# Fitting an antibody to a helical immunity protein from Kitasatospora herbaricolor

Small side chains on a helix give an antibody little to grip, and exposed polar groups are costly to bury unless their hydrogen bonds to water are replaced. Both problems arose at this site on a contact-dependent growth inhibition system immunity protein from Kitasatospora herbaricolor, where alanine-rich and hydrophobic helical surfaces lay beside acidic loops. All structures and outcomes here were computed, and none was measured.

Target sequence: MMEYLAASYFHQDYRLESDSPIGNLGRFLENEGAAAGQELLSEIQVILSCDMSESEIREIWIETYRSAYNPGVDGITNRKWMECMAAFLASHLDGL

Starting antibody Fv: VH: QVQLVESGGGVVQPGRSLRLSCAASGFTFSKRGMHWVRQAPGKGLEWVAVIYSVGNLKYYADSVKGRFTISRDNSKNTLYLQMNSLRAEDTAVYYCARLFLVYLGSGDGLDIWGQGTMVTVSS VL: DIQMTQSPSTLSASVGDRVTITCRASQSFSDPDAWYQQKPGKAPKLLIYKTSTLQSGVPLRFSGSGSGTEFTLTISSLQPDDFATYYCQQFFAPLTFGQGTKVEIK

Structure prediction before any mutation:
């Protein structure tokens, strides 16, 4: 699921569809539905539960999945970005 | 109807511990994200912690990380905040608040708040 | 790091005035999600969520708008019940409040 998120929602022109990275994650959840959101959240939790370095998490998000969004432009780490995505998904999947 | 009631506030010395409780009624507590928000006298709102219903996820403000623990007991419809190593700057009214039932792609908000419980940390 | 600033910090106004409160983010990481009203000695009350959607029971004189880094709360005709402190909220990690705007009687 994270590869699909990066390819479809964080491509080179992703800013044309939303003004913000979290806004684009919101579009993903609205368009793809709760089941996709739960799958993505589960994948993020696996990454965060592993003893990965910042460079390993960056490798996944930037190099492996080819995301055009670099969290460093917002002054946050790739680990913090994963945490932000997990928190956003958890808040929007509550009550389902 | 839907209600949140905080308790456990009081006056304590620096370095001591205190546990706040938030009793929930009128909704399915186990399915809702819950927050603690504090307000120092005459100051603005400061977010403290969250516990989500999904994935047993918890997050804390940097100012309380390592000292405070958020928890819940779904069988008792109760939210807790364990506050250890209390400091004078932790003096505030503490609110529990319910994460608004936000359907997919909606923004976040806190739709139901308790009345607050006062914590005073002074020597 | 993402900073959130409300302006003005204090606003003096008369009944019937149009009031605008602005919330600005240092980065376009997330949109401000919510606006709250708080009266002295009371808990905050949710007014607006999803940038512009009024919570149930909120008078139509309240409106929210904005995108990118700038968001506004507008009261089209200030009423006596509207003298309060207002807070914006953004999703940043996972919740951040603005410092508040106090609306006082002129």
């Amino acid at each position: 699921m994270m590869e699909y998120l990066a390819a479809s929602y964080f491509h080179q022109d992703y800013r044309l569809e939303s003004d913000s990275p979290i806004g684009n994650l919101g579009r993903f959840l609205e368009n793809e539905g709760a089941a996709a959101g739960q799958e993505l959240l589960s994948e993020i939790q696996v990454i965060l539960s592993c003893d990965m370095s910042e460079s390993e998490i960056r490798e996944i998000w930037i190099e492996t999945y080819r995301s055009a969004y670099n969290p460093g432009v917002d002054g946050i780490t790739n680990r913090k970005w994963m945490e932000c995505m997990a928190a956003f998904l958890a808040s929007h999947l509550d009550g389902l | 109807q839907v209600q949140l009631v905080e308790s456990g506030g009081g006056v304590v010395q620096p370095g001591r511990s205190l546990r706040l409780s938030c009793a929930a009624s009128g909704f399915t507590f186990s399915k809702r994200g819950m927050h603690w928000v504090r307000q120092a006298p005459g100051k603005g709102l400061e977010w403290v912690a969250v516990i989500y219903s999904v994935g047993n996820l918890k997050y804390y403000a940097d100012s309380v990380k390592g000292r405070f623990t958020i928890s819940r007991d779904n069988s008792k419809n109760t939210l807790y905040l364990q506050m250890n190593s209390l400091r004078a700057e932790d003096t505030a009214v503490y609110y529990c608040a319910r994460l608004f039932l936000v359907y997919l792609g909606s923004g976040d908000g806190l739709d139901i708040w308790g009345q607050g419980t006062m914590v005073t940390v002074s020597s | 790091d993402i900073q959130m600033t409300q302006s003005p910090s204090t606003l003096s106004a008369s009944v019937g005035d149009r009031v605008t409160i602005t919330c600005r983010a240092s980065q376009s990481f997330s949109d401000p999600d919510a606006w709250y009203q708080q009266k002295p000695g009371k808990a905050p009350k949710l007014l607006i969520y999803k940038t512009s959607t009024l919570q149930s029971g909120v008078p139509l004189r309240f409106s929210g708008s904005g995108s990118g880094t700038e968001f506004t709360l507008t009261i089209s005709s200030l009423q006596p019940d509207d003298f309060a402190t207002y807070y914006c909220q953004q999703f940043f990690a996972p919740l951040t409040f603005g410092q508040g705007t106090k609306v006082e009687i002129k």

Numbering runs sequentially along each chain, without an antibody numbering scheme. Initially, the heavy chain gathered around target S91 through G95, while the light chain covered target I22, I76 and their neighbours. A script chose the replacements, and each variant was made from and compared with the best design so far, called the baseline.

## 1. Heavy-chain Y103V

Predicted binding was essentially unchanged by Y103V. The CDR-H3 tyrosine had only grazed target H92, and valine found no lasting contact, so the ring probably contributed little. The starting design remained the baseline.

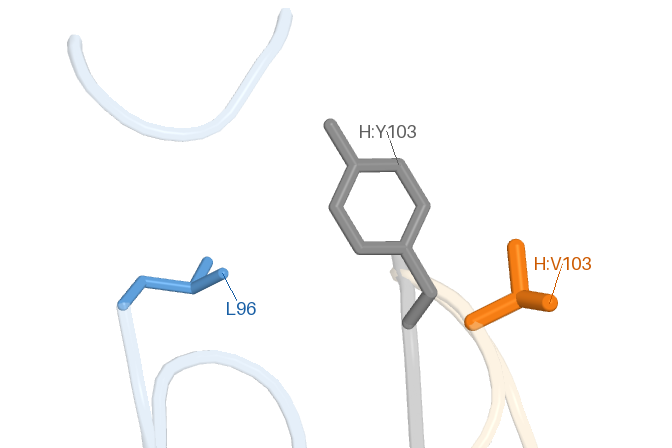
Heavy-chain Y103V near target L96, with the old side chain gray, the new one orange and target residues blue. Here and below, any dashes link polar atoms that lie close in one sampled model; the text counts only contacts that most of the models share.

## 2. Heavy-chain G55R + D108V

G55R + D108V scored above the baseline and was carried forward. In CDR-H2, glycine had scarcely reached target Q45. Arginine hydrogen-bonded to target Q38, S42 and Q45 and to the Q38 backbone, while lying against L41, S42 and Q45. Its long aliphatic stem and donor-rich tip plausibly suited this mixed surface.

In CDR-H3, V108 traded the aspartate's hydrogen bond to target S91 for packing against it. Heavy-chain Y52 also gained hydrogen bonds to target S91 and the A87 backbone, and the heavy-chain G105 backbone gained one to target H92. Neither replacement was tried alone, so the credit could not be divided.

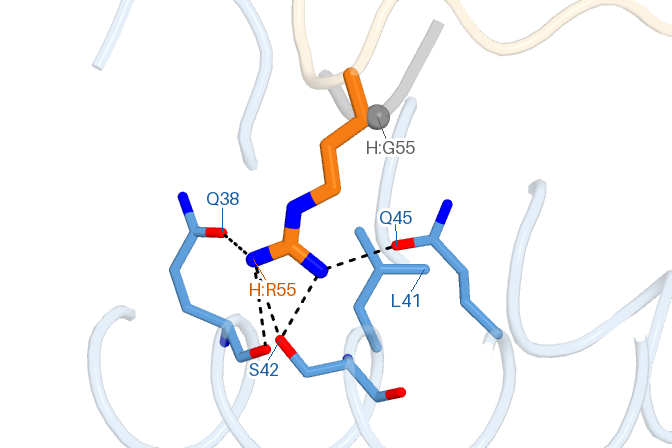
Heavy-chain G55R with target Q38, L41, S42 and Q45.

## 3. Heavy-chain L104P + light-chain F29L

With L104P + F29L, predicted binding was far weaker, and the pair was discarded. Heavy-chain L104 had rested on target L29, G33, A34 and H92. Light-chain F29 had nestled among target I22, D74, I76, W81 and C84, with a backbone-to-backbone hydrogen bond to I22. The variant could not be placed reliably, so its contacts were unknown, and either change might have been responsible.

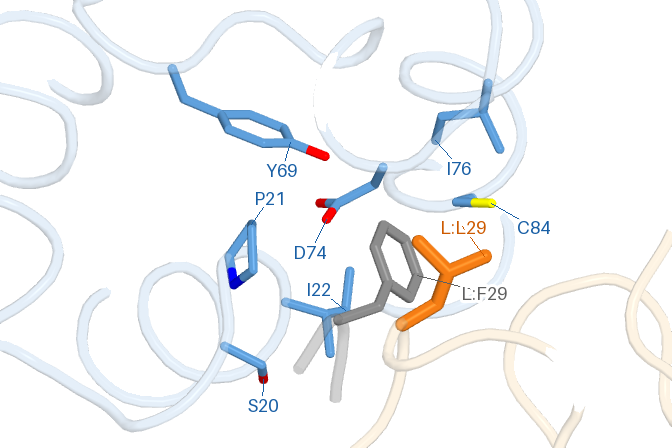
Light-chain F29L with target S20, P21, I22, Y69, D74, I76 and C84.

## 4. Heavy-chain S53P

S53P scored far below the baseline and was dropped. The CDR-H2 serine had hydrogen-bonded to target D94 through both its backbone and its side chain, whereas the proline variant gave no trustworthy pose. Proline lacks both a hydroxyl and a backbone NH, so it probably left the carboxylate short of donors.

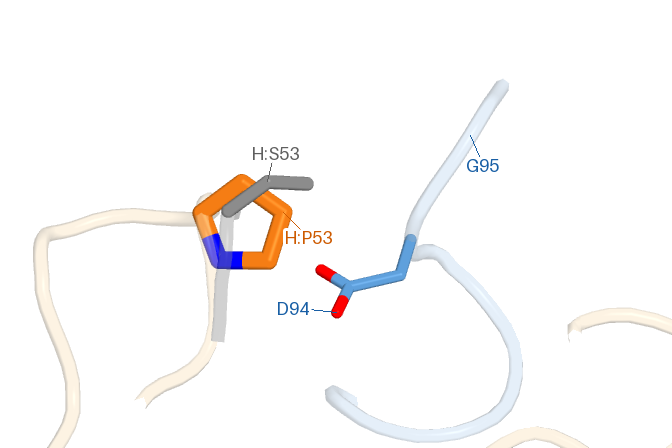
Heavy-chain S53P laid onto the baseline pose, with target D94 and G95.

## 5. Heavy-chain V102I + L104G

V102I + L104G made predicted binding much weaker, leaving the baseline in place. Isoleucine lost the valine's marginal contact with target H92. Glycine gave up the leucine's entire patch and merely brushed target L96. The backbone hydrogen bonds from heavy-chain G105 and S106 to target H92 also vanished, suggesting a wider disturbance of CDR-H3.

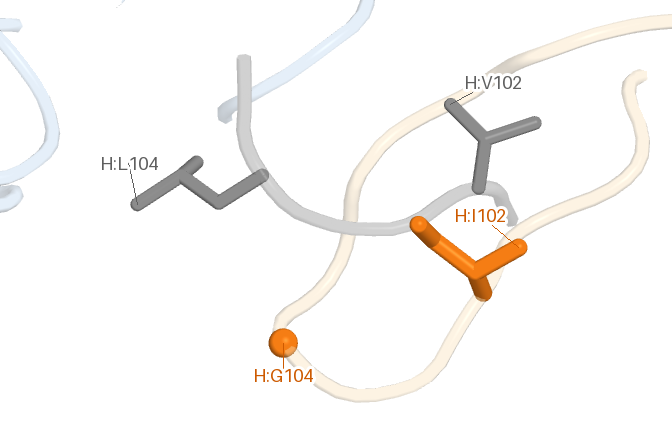
Heavy-chain V102I + L104G, with the old binder laid onto the new pose and no target residue close enough to draw.

## 6. Light-chain F29L

On its own, F29L scored far below the baseline and was not kept. No dependable pose emerged to compare with the phenylalanine's fit around target I22, I76 and W81. Leucine is also hydrophobic, so this CDR-L1 position seemed to favor the ring's size or flat shape.

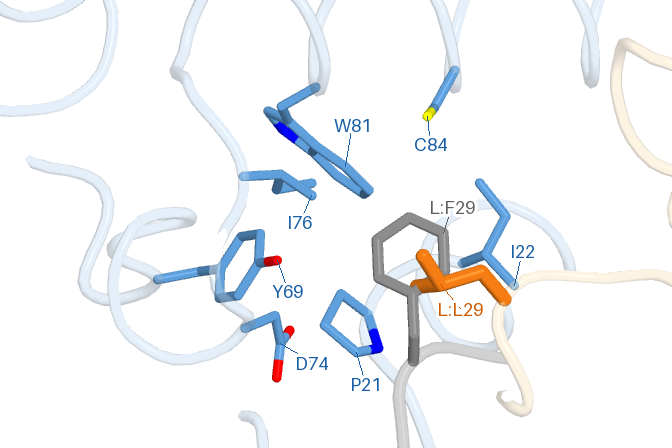
Light-chain F29L with target P21, I22, Y69, D74, I76, W81 and C84.

## 7. Heavy-chain Y52R + R55S

Predicted binding fell sharply with Y52R + R55S, and the baseline stood. The tyrosine had covered target A87, A90, S91 and D94, while R55 had bonded along target Q38, S42 and Q45. The variant's placement was too uncertain to assign contacts. Losing the ring or the arginine's reach could each have hurt.

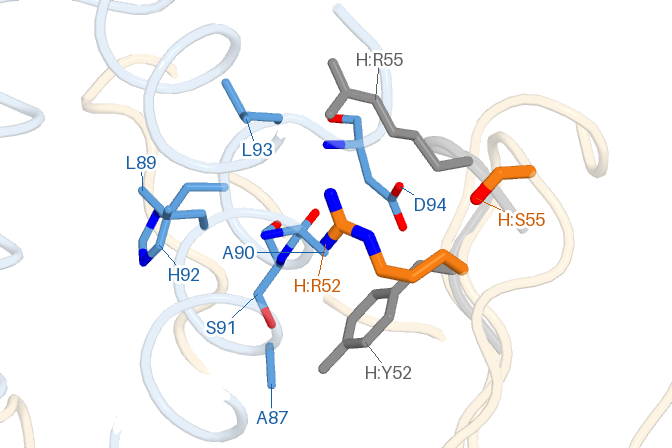
Heavy-chain Y52R + R55S laid onto the baseline pose, with target A87 and L89 through D94.

## 8. Heavy-chain L104P + S106G

L104P + S106G landed far below the baseline and was set aside. Proline packed against target E30 instead of the leucine's partners, L29, G33, A34 and H92. Heavy-chain G106 preserved the backbone hydrogen bond to target H92, but G105 lost its own. Heavy-chain L57 picked up target Q45. The abandoned leucine patch was a plausible cause, although glycine's added flexibility could have contributed.

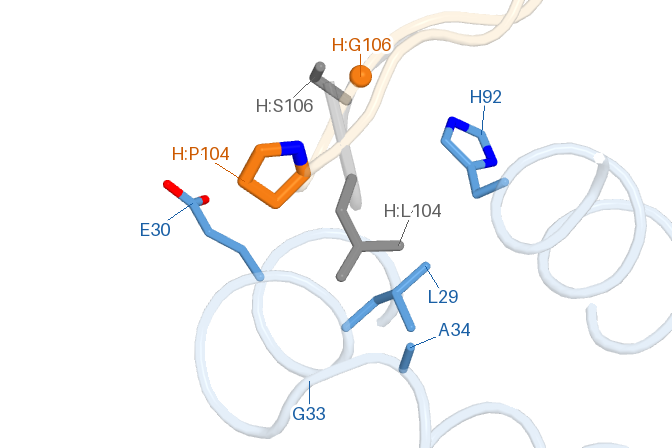
Heavy-chain L104P + S106G with target L29, E30, G33, A34 and H92.

## 9. Heavy-chain L104G

L104G alone gave much weaker predicted binding and was rejected. The model no longer settled on a convincing complex, showing that this replacement could do the damage without V102I. Target G33 and A34 offer little side-chain bulk, so the binder probably had to supply it to reach target L29 and H92.

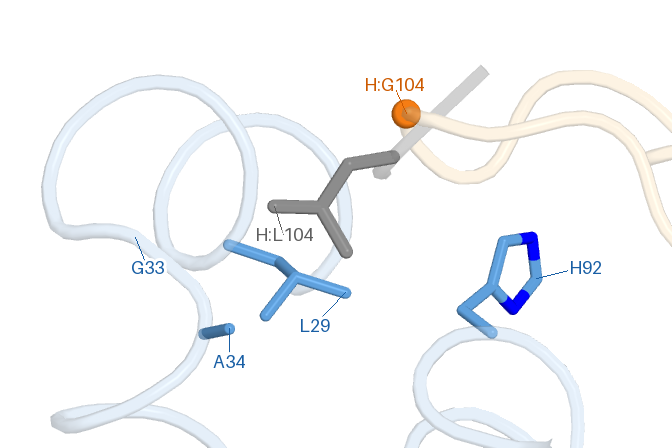
Heavy-chain L104G with target L29, G33, A34 and H92.

## 10. Heavy-chain V102L + light-chain S28P

The baseline held against V102L + S28P, which scored far below it. Heavy-chain L102 made no persistent contact where valine had skimmed target H92. Light-chain S28 had hydrogen-bonded to the target D19 backbone, but proline only brushed target D19, S20, P21 and D74.

Heavy-chain L57 gained target Q45, while heavy-chain Y52 stopped packing on target D94, and hydrogen bonds from heavy-chain R55 to target Q38 and G105 to H92 were lost. Proline may have distorted CDR-L1, but its effect was not isolated.

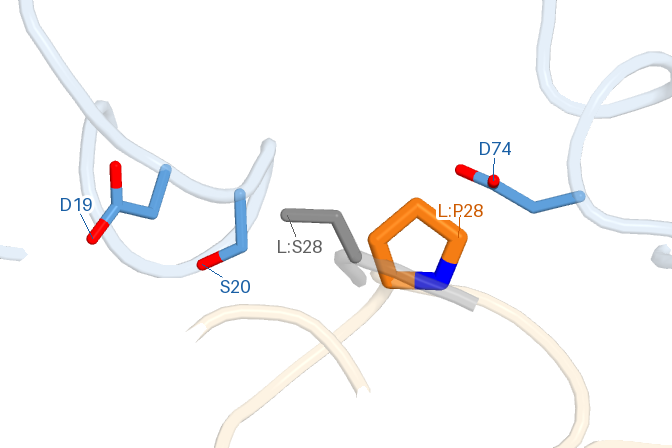
Light-chain S28P with target D19, S20 and D74.

## 11. Light-chain F91M

Predicted binding was weaker with F91M, so phenylalanine stayed. Its CDR-L3 ring had spanned target I22, C84, A87 and F88, whereas methionine retained only F88. Heavy-chain G105 also lost its bond to target H92, and V108 its packing on S91. A narrow, flexible side chain apparently bridged these helices less well.

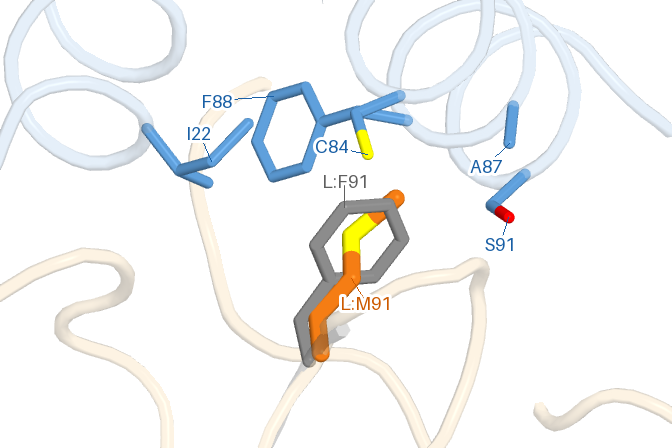
Light-chain F91M with target I22, C84, A87, F88 and S91.

## 12. Heavy-chain L57A

L57A scored below the baseline and went no further. Leucine had packed against target L41, where alanine made no sustained contact. Heavy-chain R55 also stopped packing on target L41 and S42, and heavy-chain Y52 lost its bond to the target A87 backbone, although heavy-chain L101 gained target H92. The leucine may have braced its CDR-H2 neighbours.

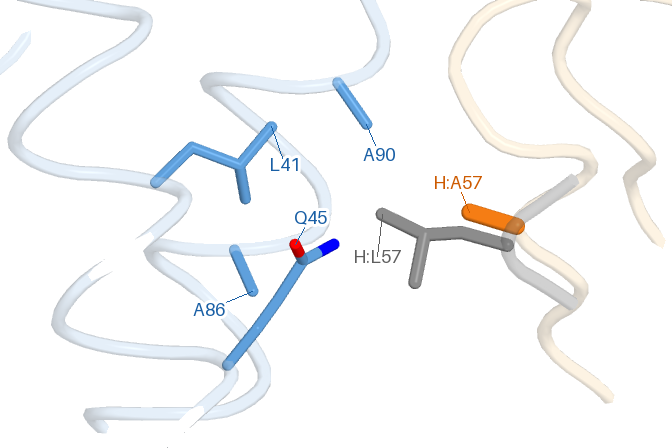
Heavy-chain L57A with target L41, Q45, A86 and A90.

## 13. Heavy-chain L99N

L99N strengthened predicted binding and became the baseline. Leucine had leaned on target S91 and D94, while asparagine hydrogen-bonded to the S91 backbone and to D94. An amide probably suited these oxygen atoms better than a hydrocarbon did.

Heavy-chain Y59 gained a bond to the target A87 backbone. The improvement came even though heavy-chain Y52 lost its bonds to target A87 and S91, and heavy-chain V108 its packing on S91.

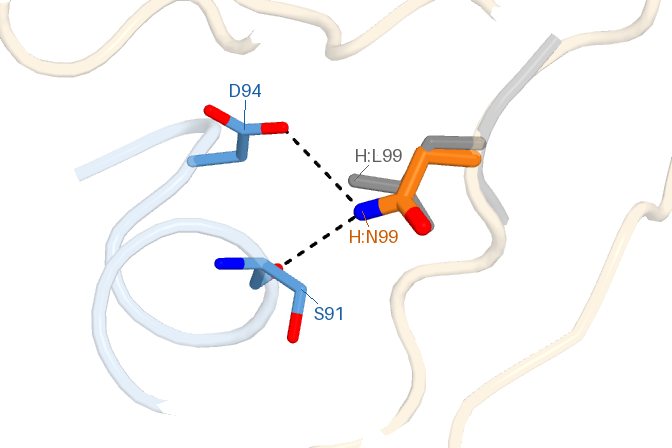
Heavy-chain L99N with target S91 and D94.

## 14. Light-chain F29L

In the updated background, F29L scored below the baseline and was again dropped. This time leucine could be placed: it kept the backbone bond to target I22 and the packing on I22, D74, I76 and W81, but exchanged C84 for P21. Heavy-chain L57 gained target Q45. Leucine perhaps filled the hollow less completely, though such similar contacts only partly explained the loss.

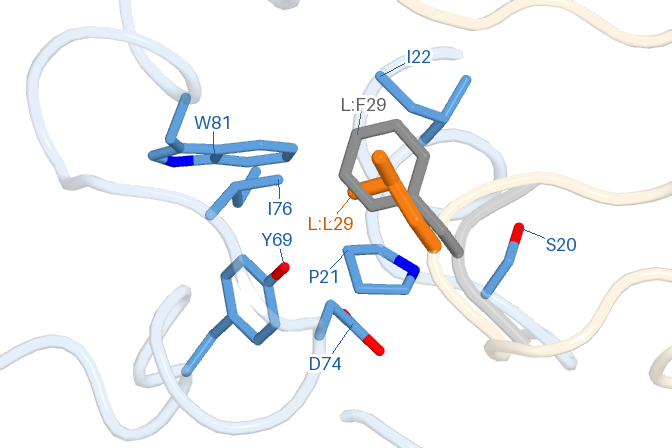
Light-chain F29L with target S20, P21, I22, Y69, D74, I76 and W81.

## 15. Heavy-chain Y52H

Predicted binding was stronger with Y52H, which was kept. Histidine gave up the tyrosine's packing on target A87, retained A90, S91 and D94, and added a hydrogen bond to D94. The smaller ring seemed to combine a flat packing face with a well-placed donor.

Heavy-chain N99 lost its own bond to target D94. Meanwhile, heavy-chain K31 gained packing on target G95, and heavy-chain S53 bonded to the G95 backbone.

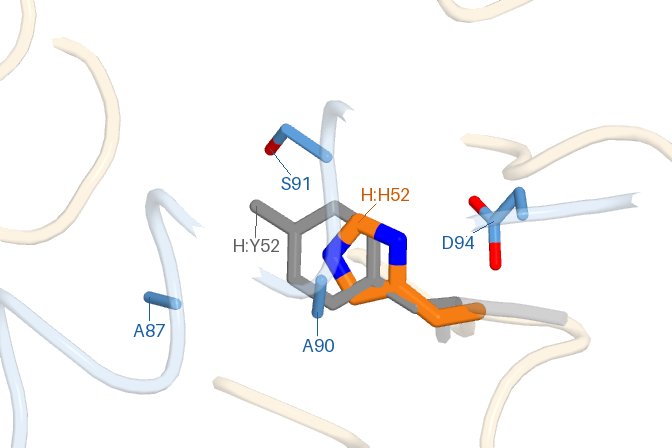
Heavy-chain Y52H with target A87, A90, S91 and D94.

## What the predictions favored

The best design carried heavy-chain Y52H + G55R + L99N + D108V. It scored far above the start, with a confidently modelled interface.

Final antibody Fv: VH: QVQLVESGGGVVQPGRSLRLSCAASGFTFSKRGMHWVRQAPGKGLEWVAVIHSVRNLKYYADSVKGRFTISRDNSKNTLYLQMNSLRAEDTAVYYCARNFLVYLGSGVGLDIWGQGTMVTVSS VL: DIQMTQSPSTLSASVGDRVTITCRASQSFSDPDAWYQQKPGKAPKLLIYKTSTLQSGVPLRFSGSGSGTEFTLTISSLQPDDFATYYCQQFFAPLTFGQGTKVEIK

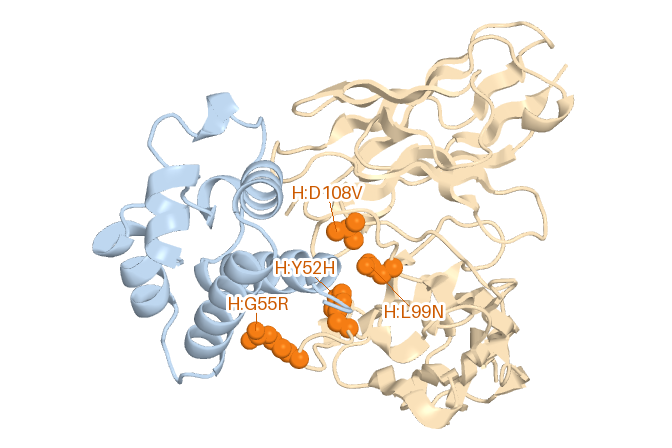
The final complex, with the target pale blue, the binder pale orange and side chains that differ from the start as orange spheres.

Around target S91 through G95, the predictions favored compact hydrogen-bond donors: heavy-chain H52, S53 and N99, supported by the backbones of heavy-chain K31, G33 and V54. Heavy-chain R55 supplied a long polar reach to target Q38, S42 and Q45, although its benefit was seen only together with V108.

Elsewhere they favored hydrophobic bulk: aromatic rings at light-chain 29 and 91 around target I22 and C84, leucine at heavy-chain 104 over target L29, G33 and A34, and leucine at heavy-chain 57 against target L41. Heavy-chain 103 tolerated a smaller residue. The changes to avoid were replacing those rings with aliphatic side chains, trimming those leucines, and putting proline at heavy-chain 53. Proline at heavy-chain 104 or light-chain 28 also looked unfavorable, though each was tried only in combination.